# Side-chain requirements of a minibinder against FabZ

This site on FabZ, the 3-hydroxyacyl-[acyl-carrier-protein] dehydratase of Pseudomonadota, poses a problem of mixed chemistry. Nonpolar side chains lie among charges and backbone groups, so a binder must cover the former without stranding the latter away from water.

The target sequence is: MNREQIKSVLPHREPFLFLDEIVSVSSEEVVAKKNVSIEEDYFRGHFPNFPVMPGVLILEAMAQTCGVLGSHIMGKNANKNSVYLFAGIDKVRFKRKVLPGDVLTIKSKVLSEKRGIWKFISEAHVDNSLACKAEILCADRSLDE

The starting 92-residue binder is: MKKKKNKKYKKLTKEEKEQRKMFYYRTKKYLEIFLKGNVTFDYNPDGKMSKKQKKNLKEALKFYEDFDPEKNEDDLYEFLDESYGFPAAIME

Computed backbone of the complex, before any changes:
Amino acid sequence: MNREQIKSVLPHREPFLFLDEIVSVSSEEVVAKKNVSIEEDYFRGHFPNFPVMPGVLILEAMAQTCGVLGSHIMGKNANKNSVYLFAGIDKVRFKRKVLPGDVLTIKSKVLSEKRGIWKFISEAHVDNSLACKAEILCADRSLDE
Amino acid sequence: MKKKKNKKYKKLTKEEKEQRKMFYYRTKKYLEIFLKGNVTFDYNPDGKMSKKQKKNLKEALKFYEDFDPEKNEDDLYEFLDESYGFPAAIME
């Protein structure tokens, strides 16, 4: 699944769509990739003399990956006003910094689901080394809620 | 939806404006969650957020709190771009 196909599954658009590729997706797991380019806007300010990907943006890429998995499981289309809402994160662990030129490989798995509240475990790796791990909560809610 | 401003200065589609607002609120929520202290940094000596990281986080959150995305939609992209320039990033 390439970047244009991801837009059919997620509501995110440029410049806030961070995922470049979905490598695989099943009923329980998704694998995505992001090329971390020096040309990305956030490197202009973070930091001019030492570019480092902001931790909140690593988590956003992980949350978008969870959104792809949730959409796959539910069979829902992003264009039908059904939106996966980010509800929270927990147990966030940053293990290493992410730099320009790195390729993030993001793997997300379902931990549990109760009444439309989905808990995921998500890991972002660079060169098979863990960079970030978190538990991510998402809700599948209509626009009326 | 109010018609006046959108008709005069429509550089962005309605969808693009909503994307920027969504990103503002999600980023602000991440910062708020980090301030509650349930975040581990393995490259820090004690695994916890450093004093510098906490200071940067508080500054970023104040920067977000001082901006109203509903009243300043045309400035939101520039605001988000500037917010990345704060030493507020957790991954310092």
């Amino acid at each position: 699944m390439n970047r244009e196909q991801i837009k059919s599954v997620l509501p995110h658009r440029e410049p806030f769509l961070f995922l470049d590729e979905i490598v695989s997706v099943s009923s329980e797991e998704v694998v995505a990739k992001k090329n971390v380019s020096i040309e990305e806007d956030y490197f202009r300010g973070h930091f001019p003399n030492f570019p480092v990907m902001p931790g909140v943006l690593i988590l956003e890429a992980m949350a978008q990956t969870c959104g792809v998995l949730g959409s796959h499981i539910m069979g829902k289309n992003a264009n039908k006003n059904s939106v996966y809402l980010f509800a929270g994160i927990d147990k966030v662990r940053f293990k290493r910094k992410v730099l320009p030129g790195d390729v993030l490989t993001i793997k997300s798995k379902v931990l549990s689901e109760k009444r439309g509240i989905w808990k995921f475990i998500s890991e972002a790796h660079v060169d098979n080394s863990l960079a970030c791990k978190a538990e991510i909560l998402c809700a599948d809610r209509s626009l009326d809620e | 939806m109010k018609k006046k401003k959108n008709k005069k200065y429509k550089k962005l589609t309605k969808e693009e404006k909503e994307q920027r607002k969504m990103f503002y609120y999600r980023t602000k929520k991440y910062l708020e969650i980090f301030l509650k202290g349930n975040v581990t940094f393995d490259y820090n000596p004690d695994g916890k957020m450093s004093k510098k990281q906490k200071k940067n986080l508080k500054e970023a959150l104040k920067f977000y709190e001082d901006f109203d995305p509903e009243k300043n939609e045309d400035d939101l992209y520039e605001f988000l771009d500037e917010s990345y320039g704060f030493p507020a990033a957790i991954m310092e």

All structures and outcomes here are computed rather than measured, with each replacement's effect inferred from a predicted interface. Each candidate is made from, and compared with, the best design so far, called the incumbent. Residues belong to the binder unless assigned to the target.

(1) N38S and D42Y alter two loop residues: Asn38 hydrogen-bonds to target Asp90, while Asp42 forms salt bridges with target Arg93 and Lys95 and a backbone bond with target Phe94. Together they decrease predicted affinity. No reliable complex emerges; lost polar pairing is a plausible cause, though neither replacement is isolated.

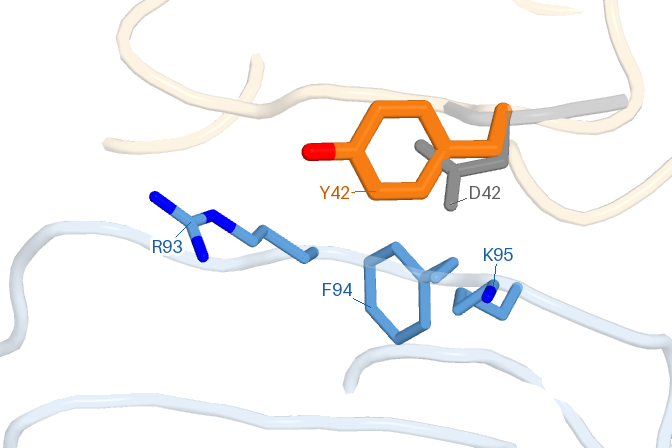
D42Y beside target Arg93, Phe94 and Lys95, with the old side chain gray, the new one orange and target residues blue. Dashes in these pictures mark polar contacts in a single prediction; the text goes by what most predictions agree on, which may be fewer bonds.

(2) L31A shortens a second-helix leucine that grazes target Val56, and D42V removes the same salt-bridging aspartate. This candidate is predicted to fall far short of the incumbent. Its placement is uncertain, and the loss may reflect the missing charge, poorer packing within the binder, or both.

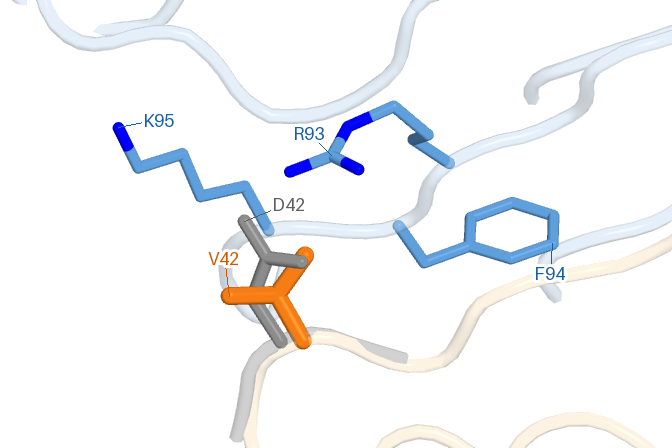
D42V beside target Arg93, Phe94 and Lys95.

(3) I33K and T40V replace Ile33, which rests on target Ile89, and the strand residue Thr40, which touches target Arg93 and pairs through its backbone with target Val92 and Phe94. The result is modelled as about as tight a binder as the incumbent. These contacts persist, probably because lysine's hydrocarbon stem can pack and valine suits a strand.

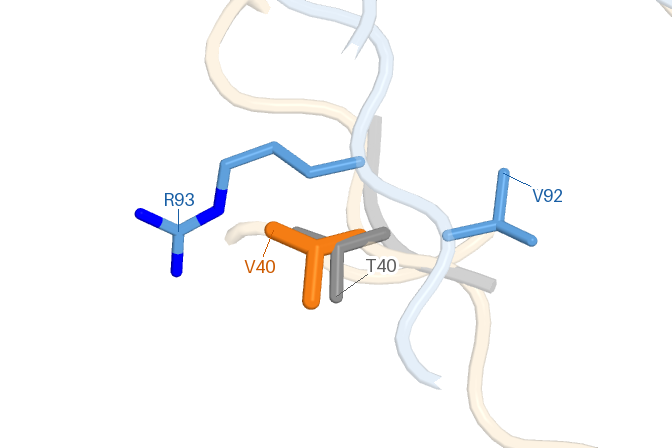
T40V beside target Val92 and Arg93.

(4) T40D puts an acid where threonine touches target Arg93. With it applied, predicted binding is essentially maintained. Aspartate keeps the backbone bonds but forms no salt bridge.

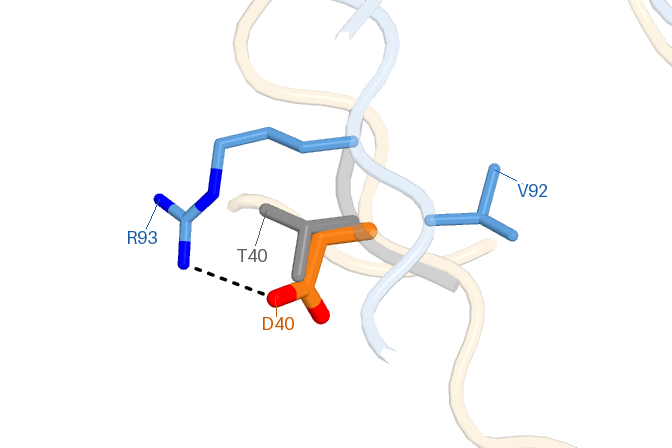
T40D beside target Val92 and Arg93.

(5) T40E places a longer acid at that same contact. The change leaves predicted affinity about level. Glutamate does form a salt bridge with target Arg93, but the cost of shedding water and fixing a flexible side chain may cancel the benefit.

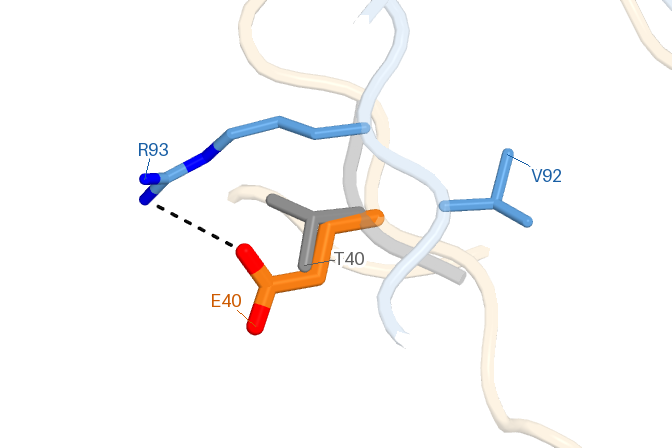
T40E beside target Val92 and Arg93.

(6) F41W enlarges a strand residue lying against target Phe94. This candidate roughly matches the incumbent in computed binding. Tryptophan meets the same partner, so its extra surface apparently adds little.

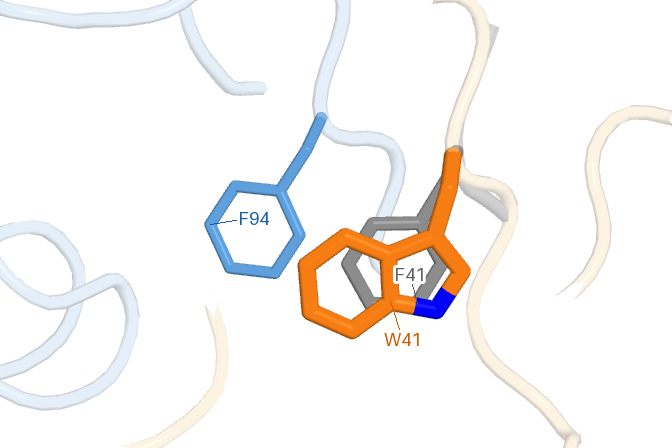
F41W beside target Phe94.

(7) R20Y and A89I replace Arg20, which lies against target Phe16 from the second helix, and Ala89, which brushes target His46 from the fourth. The result is a tighter predicted binder and becomes the incumbent. Tyr20 covers target Pro15 as well as Phe16, and binder Ile89 reaches target Val56. Either added nonpolar contact could account for the gain.

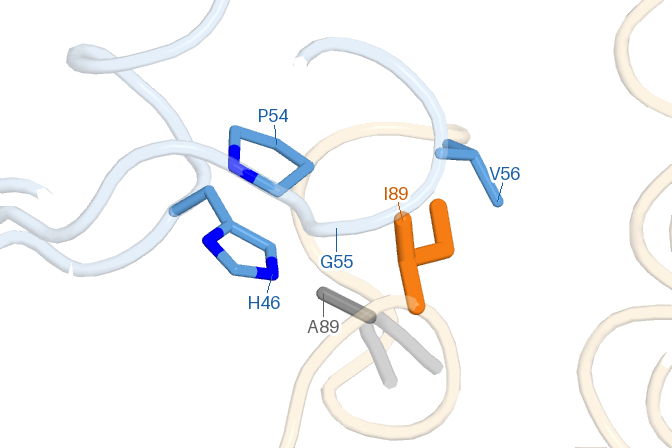
A89I among target His46, Pro54, Gly55 and Val56.

(8) T40F and Y43D alter the backbone-paired threonine and a loop tyrosine now resting on target Lys95. With both applied, binding is expected to stay about the same. Phe40 retains the pairing and touches target Arg93, while Asp43 makes only marginal contact. Position 40 probably tolerates such variety because its backbone does the work.

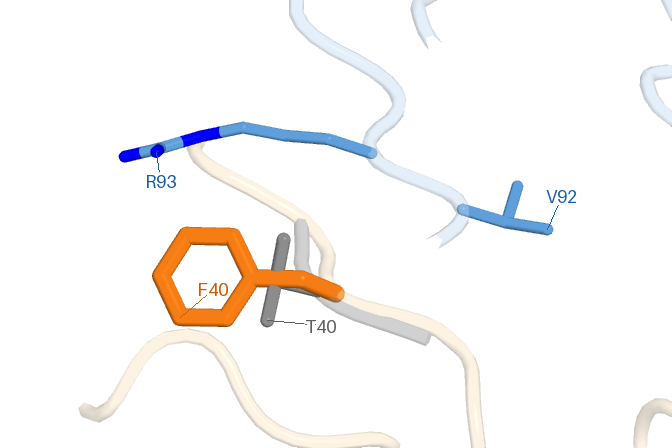
T40F beside target Val92 and Arg93.

(9) L80I reshapes a fourth-helix contact with target Phe16, and I89A removes the isoleucine touching target Val56. The pair increases predicted affinity and is carried forward. Ile80 still meets target Phe16, Ala89 has no stable partner, and Ile90 gains contact with target Phe94, suggesting that the helix settles differently. Binder Ile89 thus appears dispensable, though neither replacement can be credited alone.

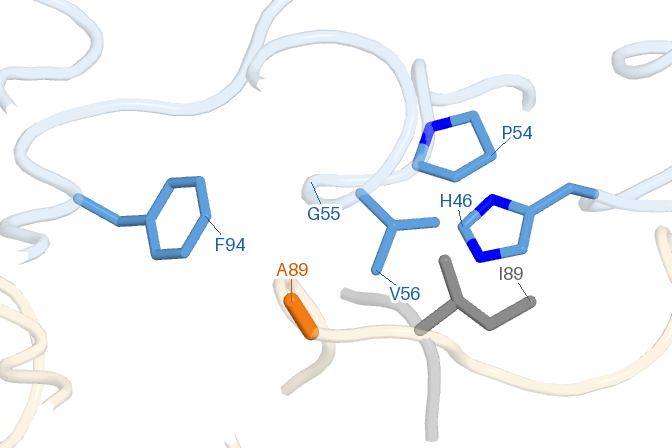
I89A among target His46, Pro54, Gly55, Val56 and Phe94.

(10) L31E introduces charge where leucine only grazes target Val56. This candidate is predicted to underperform the incumbent by a wide margin. Glu31 finds no steady partner, and Gln19, Thr40 and Ile80 each lose a contact. Such scattered losses suggest that Leu31 supports the binder's fold, which would also fit the candidate containing L31A.

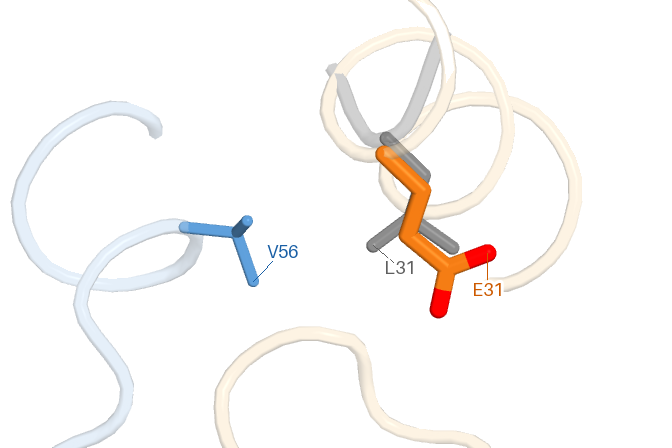
L31E beside target Val56.

(11) Y84W and I90F enlarge two fourth-helix residues: Tyr84 touches target Asp41 and Tyr42 and shares a backbone bond with target His46, while Ile90 touches target Gly55 and Phe94. The result is computed to bind about as tightly as the incumbent. Trp84 adds target Gly45 and Leu57, and Phe90 shifts to target Val56, so gains and losses may balance.

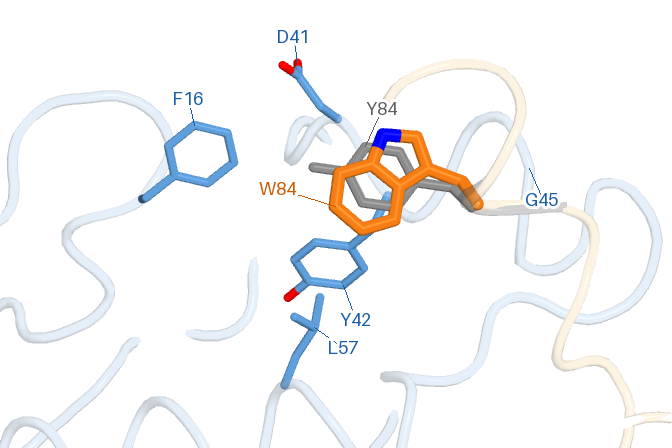
Y84W among target Phe16, Asp41, Tyr42, Gly45 and Leu57.

(12) F86W replaces binder Phe86, which skims target His46 and Phe47. With it applied, modelled binding is about unchanged. Tryptophan is equally peripheral, which probably explains the tolerance.

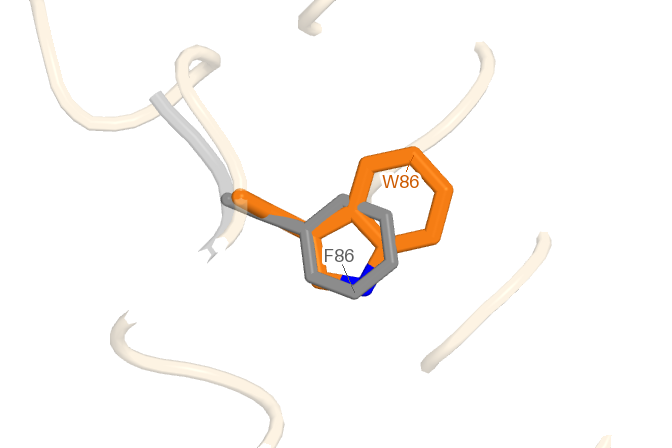
F86W, with no target residue near enough to draw.

(13) M22V and R26M alter the second helix, where Met22 leans on target His12 and Arg26 forms a salt bridge with target Glu60. The changes lower predicted affinity. Val22 has no steady contact, and Met26 touches target Glu60 and Phe86 without supplying a countercharge. Either loss could be responsible.

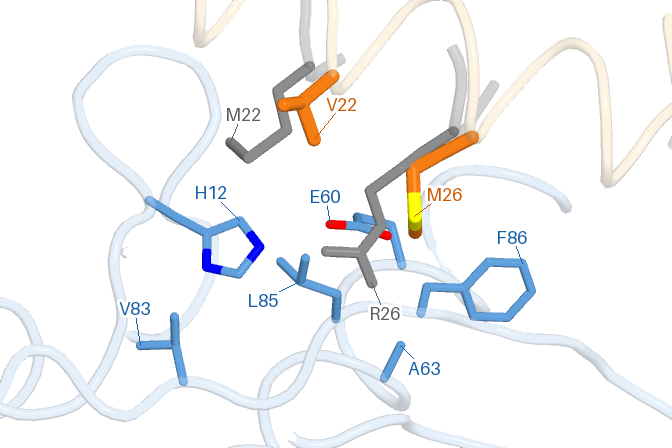
R26M and M22V near target His12, Glu60 and Phe86.

(14) F23M and Y30W replace two second-helix aromatics: Phe23 contacts target Phe16 and Leu57, while Tyr30 sits among target Val56, Leu59 and Ile89 and hydrogen-bonds to target Glu60. This candidate trails the incumbent in predicted binding. Met23 gives up target Leu57 for Glu60, whereas Trp30 keeps the hydrogen bond and adds target Ala63 and Phe86. The missing ring or the added bulk may impair the fit.

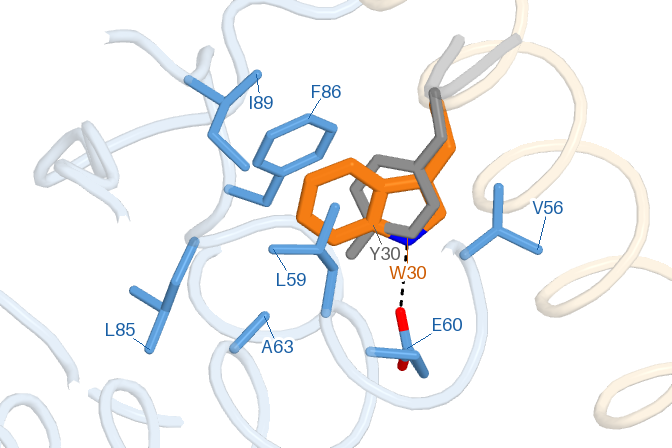
Y30W among target Val56, Leu59, Glu60, Ala63, Phe86 and Ile89.

(15) Y20I and T27E replace the tyrosine covering target Pro15 and Phe16 and a threonine lightly touching target Val56. The result is a far looser predicted binder. Ile20 loses target Pro15, and Glu27 presses against target Val56 close to target Glu60. Repulsion between the acids is a likely contributor, although the lost ring may also matter.

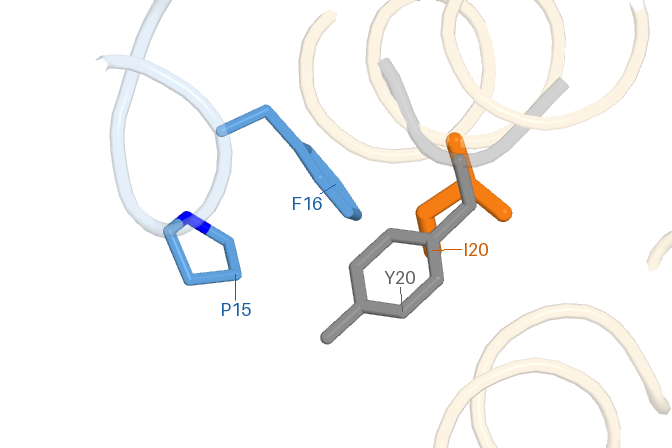
Y20I beside target Pro15 and Phe16.

(16) Y30F removes the hydroxyl bonded to target Glu60, and E92K reverses the charge of the terminal side chain, which scarcely reaches target Lys97. With both applied, predicted binding is reduced. Phe30 keeps its packing without the hydrogen bond, while Lys92 remains marginal. The hydroxyl seems the likelier cause, but it is not tested alone.

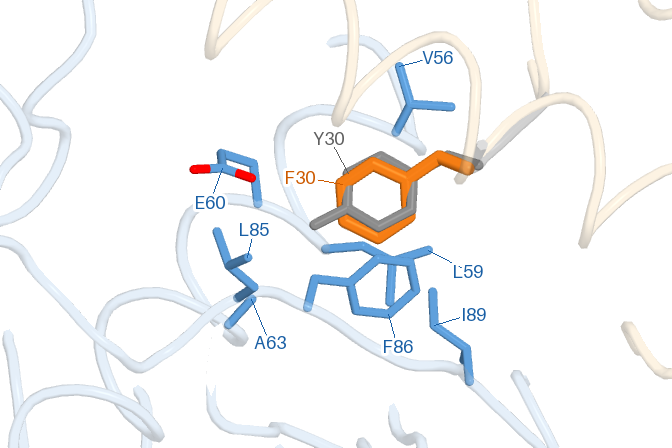
Y30F among target Val56, Leu59, Glu60, Phe86 and Ile89.

(17) R26E reverses the charge paired with target Glu60, and E92K again alters the terminus near target Lys97. These changes decrease computed affinity. Glu26 now faces a like charge, and Lys92 only brushes the target. Both candidates lacking Arg26 fare worse, which suggests that its salt bridge matters, although E92K could contribute here too.

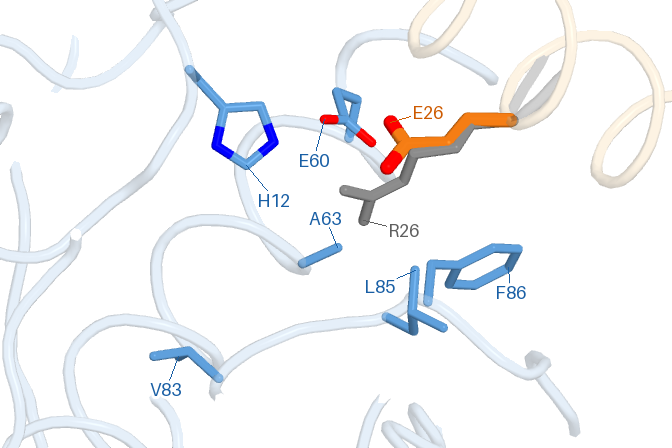
R26E near target His12, Glu60 and Phe86.

(18) P87L replaces a fourth-helix proline resting on target Phe47. This candidate is predicted to outperform the incumbent greatly and takes its place. Leu87 lies against target Pro54 and Val56, Met91 gains target Pro54, and Tyr84 reaches target Leu57 while losing its backbone bond to target His46. Leucine probably covers this nonpolar patch better, and restoring the backbone NH that proline lacks may also steady the helix.

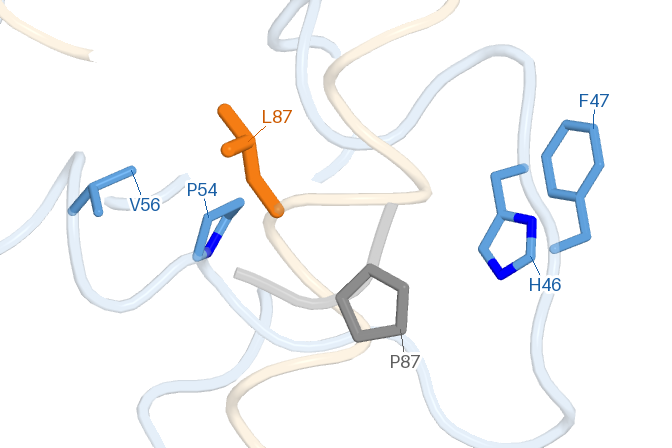
P87L among target His46, Phe47, Pro54 and Val56.

(19) Y84F removes the hydroxyl from a ring touching target Asp41, Tyr42 and Leu57. The result is predicted to bind about as tightly as the incumbent, which is retained. Phenylalanine keeps the same partners, implying that the ring provides the useful contact.

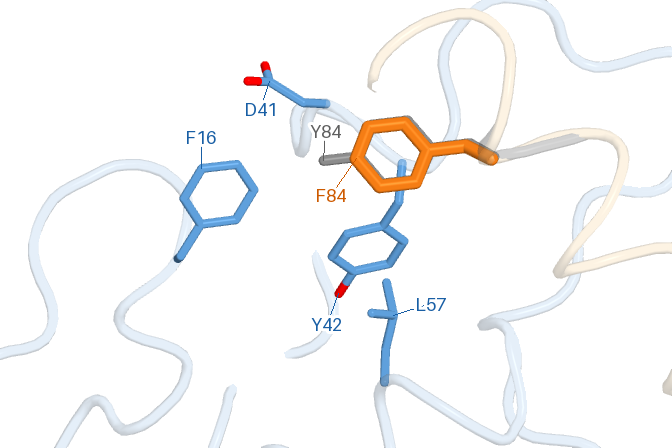
Y84F among target Phe16, Asp41, Tyr42 and Leu57.

The best design overall carries R20Y, L80I and P87L. Its interface is confidently modelled, and it ranks far above the start in predicted binding.

Its sequence is: MKKKKNKKYKKLTKEEKEQYKMFYYRTKKYLEIFLKGNVTFDYNPDGKMSKKQKKNLKEALKFYEDFDPEKNEDDLYEFIDESYGFLAAIME

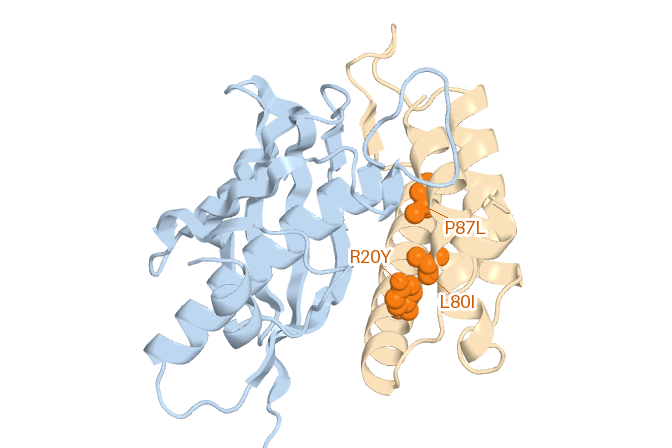
The final complex, with the target pale blue, the binder pale orange and side chains that differ from the start as orange spheres.

Against this target, the predictions favor nonpolar coverage joined to a few well-placed polar groups. The clearest preference is for leucine over proline at position 87, against target Pro54 and Val56. Evidence from paired replacements supports Tyr20, Phe23 and Ile80 around target Phe16, Met22 against target His12, and both a positive charge at 26 and a tyrosine at 30 facing target Glu60. The binder's strand pairs with target Val92 and Phe94 through its backbone, followed by an apparently useful acid at 42 beside target Arg93.

Position 40 accepts varied side chains, and positions 41, 84 and 86 accept other aromatics without gain. The predictions disfavor replacing Leu31 with a charged residue and, less separably, shortening it, removing Asp42, or placing acids at 26 or 27 near target Glu60.